Mutating a nanobody against an antibiotic biosynthesis monooxygenase

The target is an antibiotic biosynthesis monooxygenase from the Terrabacteria group.

Target sequence: MGFRRAPLNDLYTHGRWVVKEGAQEKLRAAWQEFAEWTSENVPGAIPGQARLLEDLDDPRVFYSFGPWESLEAIAAWRANPGFQERIGRIREVLDSVETHTLRTVVAR

Starting nanobody, numbered sequentially along the chain: EVQLVESGGGQVETGGSLRLSCQASGSFSIINVMAWFRQRPGKEREFVATISIRRGSTTYGSSVKGRFTISRDNAKSTVYLQMNSLKPEDTAVYYCYAYYKLRDSWGQGTQVTVSS

Modelled complex:
Amino acid sequence: MGFRRAPLNDLYTHGRWVVKEGAQEKLRAAWQEFAEWTSENVPGAIPGQARLLEDLDDPRVFYSFGPWESLEAIAAWRANPGFQERIGRIREVLDSVETHTLRTVVAR
Amino acid sequence: EVQLVESGGGQVETGGSLRLSCQASGSFSIINVMAWFRQRPGKEREFVATISIRRGSTTYGSSVKGRFTISRDNAKSTVYLQMNSLKPEDTAVYYCYAYYKLRDSWGQGTQVTVSS
Repeated sequence: MGFRRAPLNDLYTHGRWVVKEGAQEKLRAAWQEFAEWTSENVPGAIPGQARLLEDLDDPRVFYSFGPWESLEAIAAWRANPGFQERIGRIREVLDSVETHTLRTVVAR
Repeated sequence: EVQLVESGGGQVETGGSLRLSCQASGSFSIINVMAWFRQRPGKEREFVATISIRRGSTTYGSSVKGRFTISRDNAKSTVYLQMNSLKPEDTAVYYCYAYYKLRDSWGQGTQVTVSS
């Protein structure tokens, strides 16, 4: 076993987003602006690696993942006034949302 | 909406200790994390410490690690910040913060003043 992947980021934020009927494009657009703002304005966000994924089994469900350098960076991100401004707009198109802060426990 | 009330601020000499408290209203069980931030004179608000409510795991800002300890008492819906070995640069308004389901709540802040 000669090769090991370089360590990836240890920390991720994750969301499960359930949109109101017909609001899929609104979520995509608002989430993209939020991710771009995060990358440009929030220290410790890792650029280019955030994803919003659609659930192919349920057209109202989306999943997001974003890697982070530290828990401090995540806390500062969530506390940034720009976070609440953008999340407020996203909430308007949601029926529900669930979020997690995750640590990698297996990587290959 | 979760409301947060801080207490325990005050004036202390360099090298002294203070313990801040932050009591959350409503359901502590919906809160993902609680944290302390501070705003020093003339500076932007900065991260101090955070604690996961369910796991109890903690993280600290580099300027306070080893001197400050965040903890929780879930039965009282309260988090604490034990501040030891205080320095004049720790003088700030300290704000309690809660994050729950993409929402946040902030306390009104409590002043900590560390004299030379």

All structures and binding changes described here are computational predictions, not experimental observations.

1. What happens when Y97Q replaces a tyrosine in the binder's CDR3 loop with glutamine? The modelled interface deteriorates. Y97 donates a hydrogen bond to the backbone of target R78 and lies against R78 and A79, both in a helix. With glutamine, the binder cannot be placed reliably on the target. Glutamine can form hydrogen bonds too, but it may lack the reach and rigidity to stand in for tyrosine here. The starting design stays.

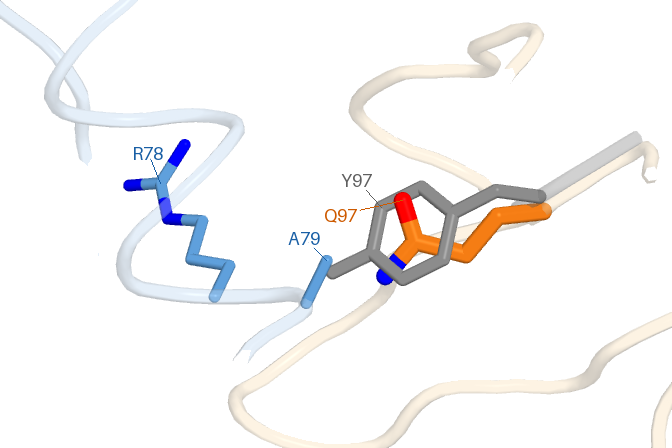
Y97Q beside target R78 and A79, with the old side chain in gray, the new one in orange and target residues in blue. Throughout, dashed lines are the polar contacts of just the one model drawn; some don't hold up in repeat predictions, and the text doesn't count them.

2. How does T59V, in CDR2, compare with the starting design? The modelled interface is essentially unchanged. Threonine and valine have similar branched shapes, and each rests against target L71, which suggests that this contact does not need the hydroxyl. Elsewhere, a backbone hydrogen bond from binder K101 to target R91 disappears without an evident net cost. The mutation is not kept.

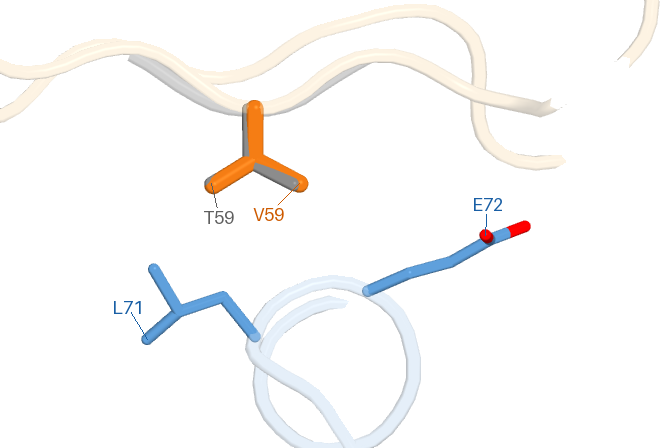
T59V with target L71 and E72.

3. What does a small serine do in CDR3, as Y97S? The modelled interface holds roughly level. However, the binder now sits differently on the target. The tyrosine's contacts with target R78 and A79 give way to a glancing touch between serine and target K26. The tie therefore compares different arrangements and does not show that serine can do the tyrosine's job. Y97 is retained.

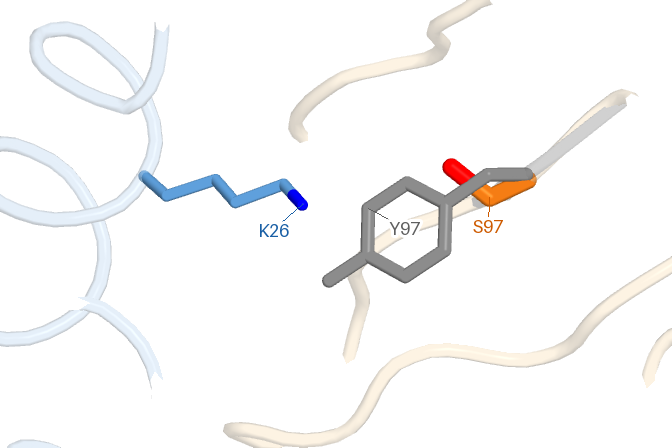
Y97S near target K26, with the old binder laid onto the new pose.

4. What follows when L102G removes a side chain from CDR3? The modelled interface deteriorates sharply. The leucine reaches a largely hydrophobic patch formed by target W17, F83, I87, V97 and T99, and it makes a backbone hydrogen bond to target Q84. The glycine variant has no dependable placement. Both the loss of nonpolar contact and the extra flexibility of glycine could contribute, and the starting design remains the best so far.

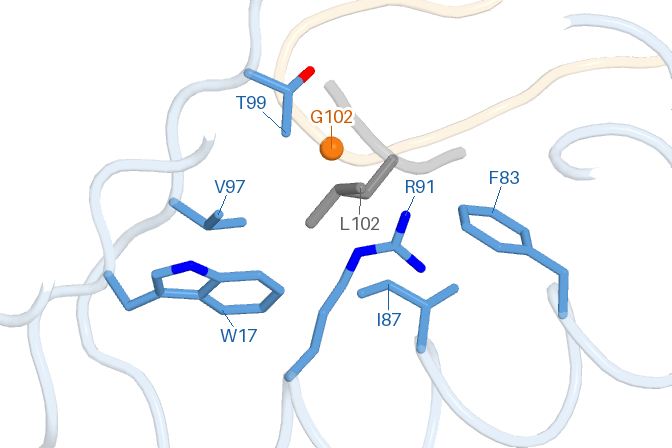
L102G among target W17, F83, I87, R91, V97 and T99.

5. How does the design respond to an aromatic ring in CDR2, introduced by T50Y? The modelled interface improves. Threonine makes no consistent contact with the target, whereas the longer tyrosine reaches target L71 and A75. Covering these nonpolar helix residues with a broad ring is a plausible source of the gain. Elsewhere, binder Y97 gains a hydrogen bond to the backbone of target A79, while binder K101 loses its backbone bond to target R91. T50Y is carried forward.

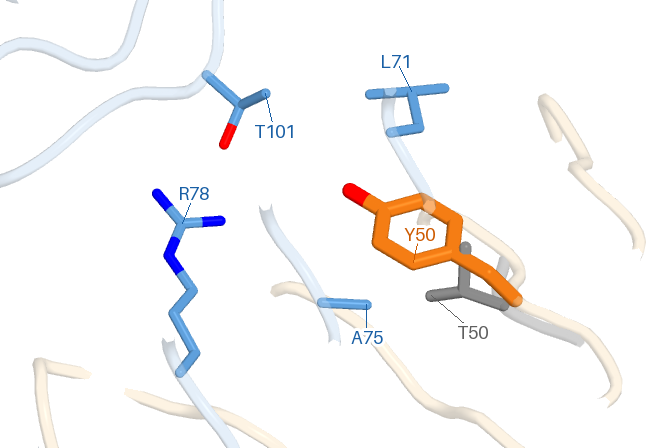
T50Y with target L71, A75, R78 and T101.

6. With Y50 in place, what is the effect of shortening the CDR3 leucine through L102A? The mutation improves the modelled interface. In this background, leucine touches target F83, I87, V97 and T99 and makes backbone hydrogen bonds to target Q84 and R91. Alanine keeps only the bond to R91, so the contacts do not explain the gain. Perhaps a compact side chain lets the loop settle more easily without becoming as flexible as it would with glycine. L102A joins T50Y in the best design so far.

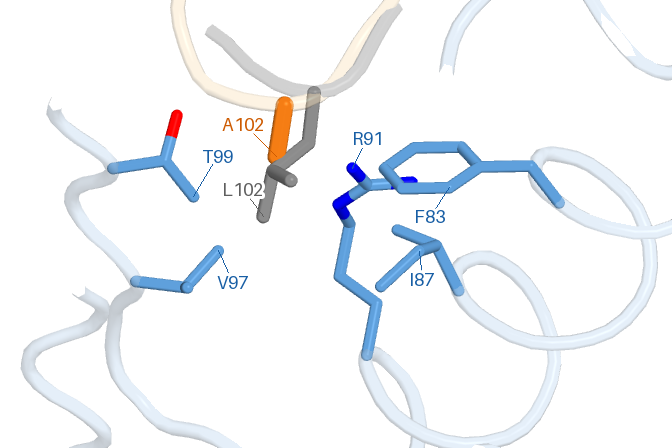
L102A facing target F83, I87, R91, V97 and T99.

7. What changes when Y97F removes just a hydroxyl from CDR3? The modelled interface deteriorates greatly. Phenylalanine lies against target R78 and A79, but it cannot make the tyrosine's hydrogen bond to the R78 backbone. Because the ring remains in contact, the comparison points to that bond as an important anchor in this binding arrangement. Serine's earlier tie came with a different arrangement, which may not need it. The tyrosine stays.

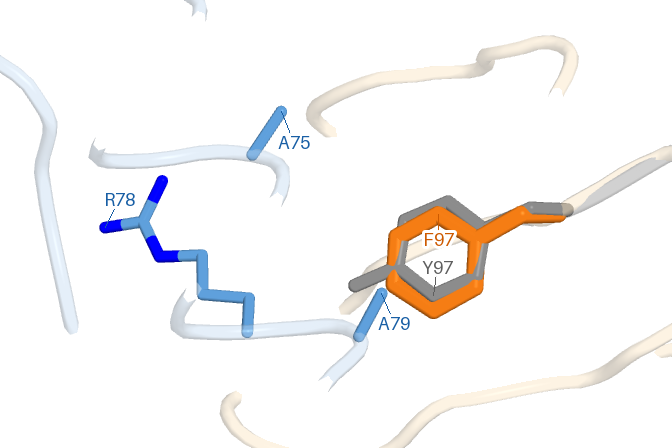
Y97F beside target A75, R78 and A79.

8. What comes of pairing S57L in CDR2 with D104G in CDR3? Together they improve the modelled interface. Serine has no lasting target contact, while leucine meets target L71, a natural hydrophobic partner. At binder position 104, an aspartate resting against target Q84 becomes a glycine that hydrogen-bonds to it through the backbone, possibly helped by glycine's conformational freedom. Binder R55 also comes near target R103, a potentially repulsive pairing of positive charges. Neither mutation is tested alone, so the gain belongs to the pair, and both are carried forward.

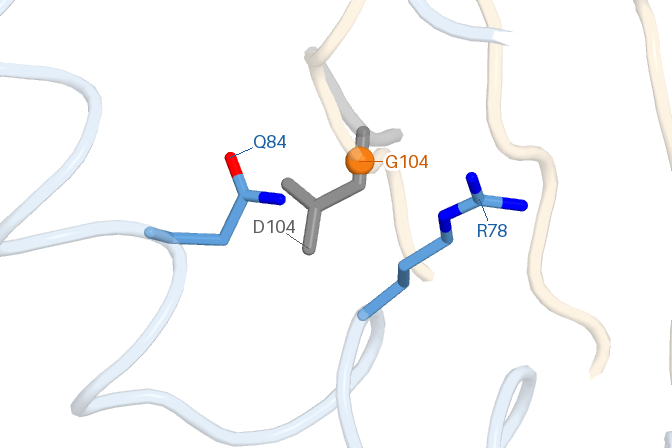
D104G with target R78 and Q84.

9. How does a polar amide fare in CDR3, as A102N? A large deterioration of the modelled interface follows. Asparagine preserves alanine's backbone hydrogen bond to target R91 and adds contact with target V97 and T99. The likely cost is that the amide gives up water beside a mostly nonpolar patch without gaining a side-chain hydrogen bond in return. Added contact need not be favorable contact, and A102 is kept.

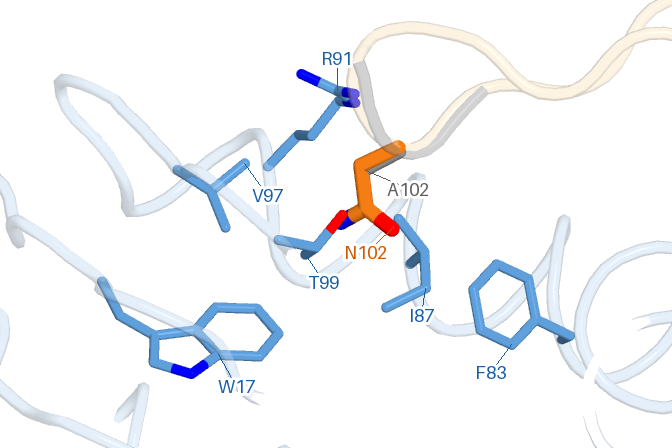
A102N among target W17, F83, I87, R91, V97 and T99.

10. What if R103F exchanges a positive charge in the binder's CDR3 for an aromatic ring? The modelled interface stays about the same. Binder R103 lies against target R91 despite their like charges. Phenylalanine keeps that contact and removes the charge pairing, yet brings no clear benefit. The repulsion may be mild, or its relief may be offset by another cost. The best design so far keeps its arginine.

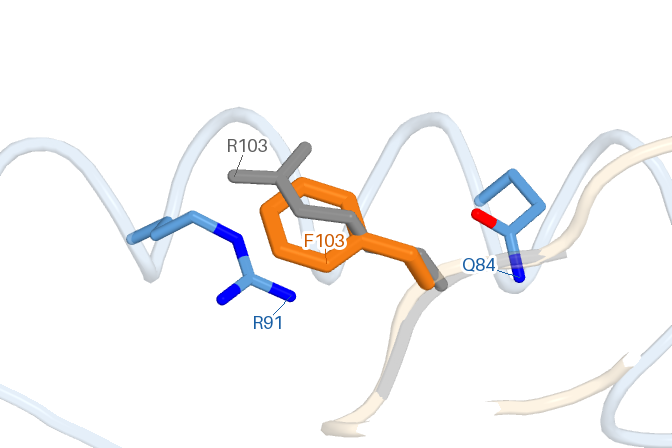
Binder mutation R103F beside target Q84 and R91.

11. What is the combined effect of Y50F in CDR2 and R103G in CDR3? The modelled interface deteriorates markedly. Phenylalanine covers target L71 and A75 as tyrosine does, but glycine only grazes target Q84 and R91, where arginine rests against R91. Binder Y99 also loses a hydrogen bond to target R78, although binder Y97 gains contact with R78 and a hydrogen bond to Q84. A loosened CDR3 is one plausible explanation, but the missing hydroxyl at position 50 cannot be ruled out. Neither mutation is kept.

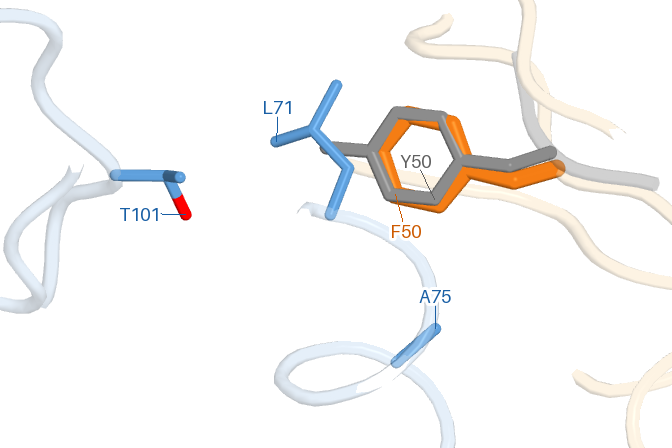
Y50F with target L71, A75 and T101.

12. How does CDR3 respond to the constrained backbone of proline, in A102P? The result is a steep deterioration of the modelled interface. Proline touches target V97 but lacks alanine's backbone hydrogen bond to target R91. Its neighbors change too: binder Y99 loses contact with target F83, and binder K101 trades its backbone bond to R91, present again in the best design so far, for a bond to the backbone of target T99. Proline restricts backbone angles and has no amide hydrogen, so it probably reshapes the loop. Alanine remains.

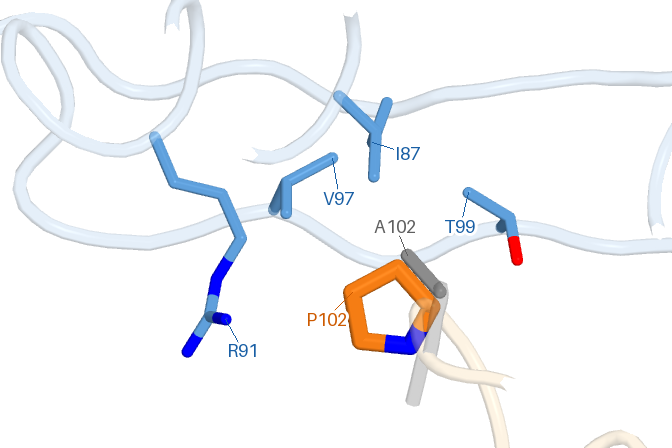
A102P near target I87, R91, V97 and T99.

13. What happens when Y50R in CDR2 is combined with G104T in CDR3? The modelled interface deteriorates severely. No reliable binding arrangement emerges, so there are no new contacts to inspect. Arginine would bring a charge to the spot where tyrosine covers nonpolar target L71 and A75. Threonine might hinder the backbone shape with which glycine bonds to target Q84. Either or both could be responsible, and the pair is discarded.

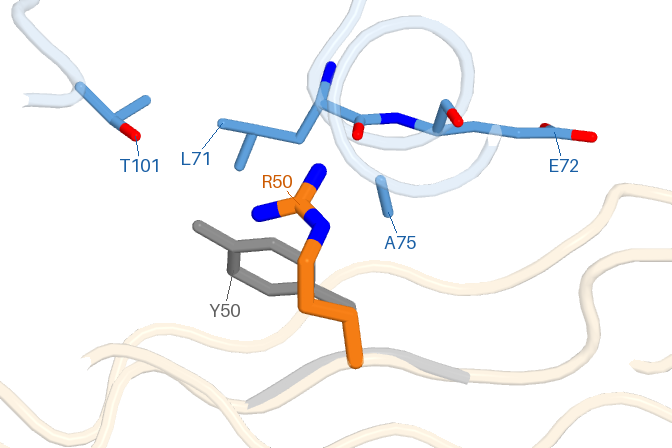
Y50R with target L71, E72, A75 and T101, the variant laid onto the earlier design's pose.

14. What is the effect of deleting a single methyl group from CDR3, with A102G? The modelled interface deteriorates by a wide margin. The backbone hydrogen bond to target R91 is lost, and glycine merely brushes target F83, I87, R91 and T99. Glycine has the backbone atoms needed for that bond, so alanine's advantage may lie in holding them in position. This agrees with the L102G trial, and A102 stays.

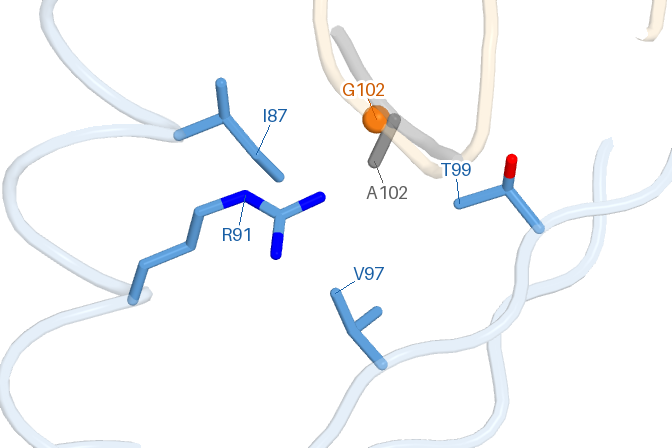
A102G facing target I87, R91, V97 and T99.

15. How does an aliphatic side chain compare with an aromatic one in the CDR3 mutation Y99L? With leucine, the modelled interface deteriorates strongly. Binder Y99 hydrogen-bonds to target R78 and T99 while resting against target R78 and F83, linking helix and strand residues. The leucine variant cannot be positioned with confidence. Leucine has neither the flat ring nor the hydroxyl, which suggests that hydrophobicity alone is not enough here. Y99 is retained.

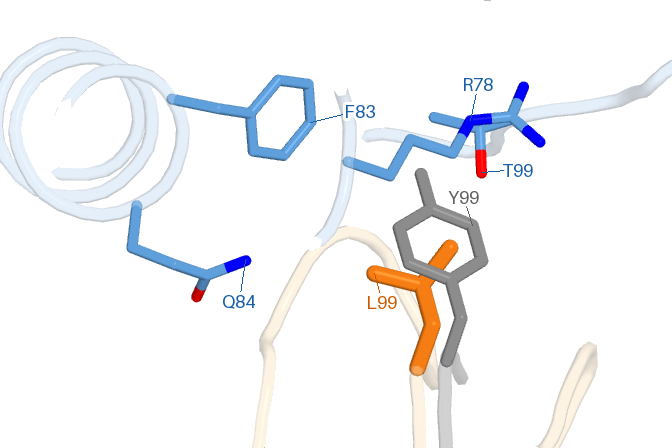
Y99L among target R78, F83, Q84 and T99.

16. What does moving a side-chain branch do in CDR2, as L57I? It leaves the modelled interface much as it is. Leucine sits against target L71, whereas isoleucine only skims target L71 and R103. The lighter contact has no clear cost, so the exact fit at this position appears to matter little between these isomers. L57 stays.

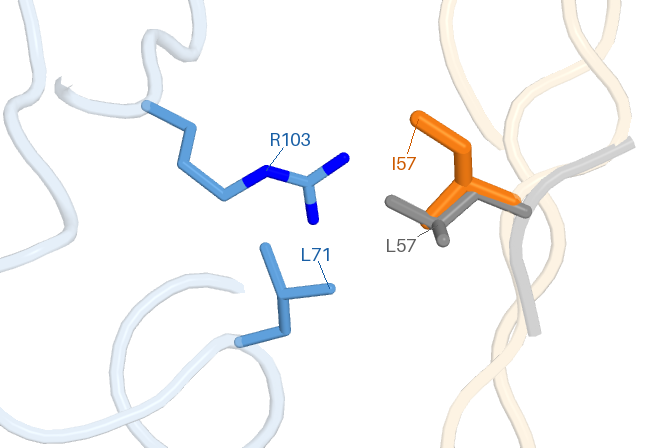
L57I with target L71 and R103.

The best design overall comes from trial 8 and carries T50Y, S57L, L102A and D104G. Its modelled interface is greatly improved over the start and is predicted with confidence.

Final sequence: EVQLVESGGGQVETGGSLRLSCQASGSFSIINVMAWFRQRPGKEREFVAYISIRRGLTTYGSSVKGRFTISRDNAKSTVYLQMNSLKPEDTAVYYCYAYYKARGSWGQGTQVTVSS

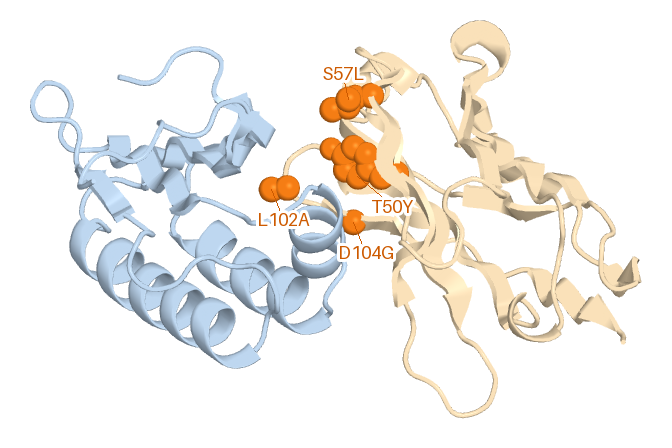
The whole final complex, with the target in pale blue, the binder in pale orange and the side chains that differ from the start as orange spheres.

The predictions favor a binder that covers the target's helical surface from L71 to A79 with aromatic and nonpolar side chains. Binder Y50 lies over target L71 and A75, with L57 and T59 also meeting L71. Isoleucine at 57 and valine at 59 are tolerated. The framework residues F37, F47 and W106 contact the same stretch, although no trial tests them.

In CDR3, the predictions favor tyrosines at 97 and 99, which combine ring contact with hydrogen bonds, Y97 to the backbone of target R78 and Y99 to target R78 and T99. The following residues work largely through backbone hydrogen bonds, K101 and A102 to target R91 and G104 to target Q84, though the benefit of G104 is seen only together with L57. Alanine is the preferred residue among those tried at 102, while position 103 accepts either arginine or phenylalanine against target R91.

To preserve this modelled interface, avoid replacing either CDR3 tyrosine at 97 or 99, and avoid glycine, proline or asparagine at 102. Y50F with R103G and Y50R with G104T are also disfavored, as pairs. Overall, the predictions favor nonpolar cover on the helix, tyrosine hydroxyls with partners, and a CDR3 backbone placed to make hydrogen bonds.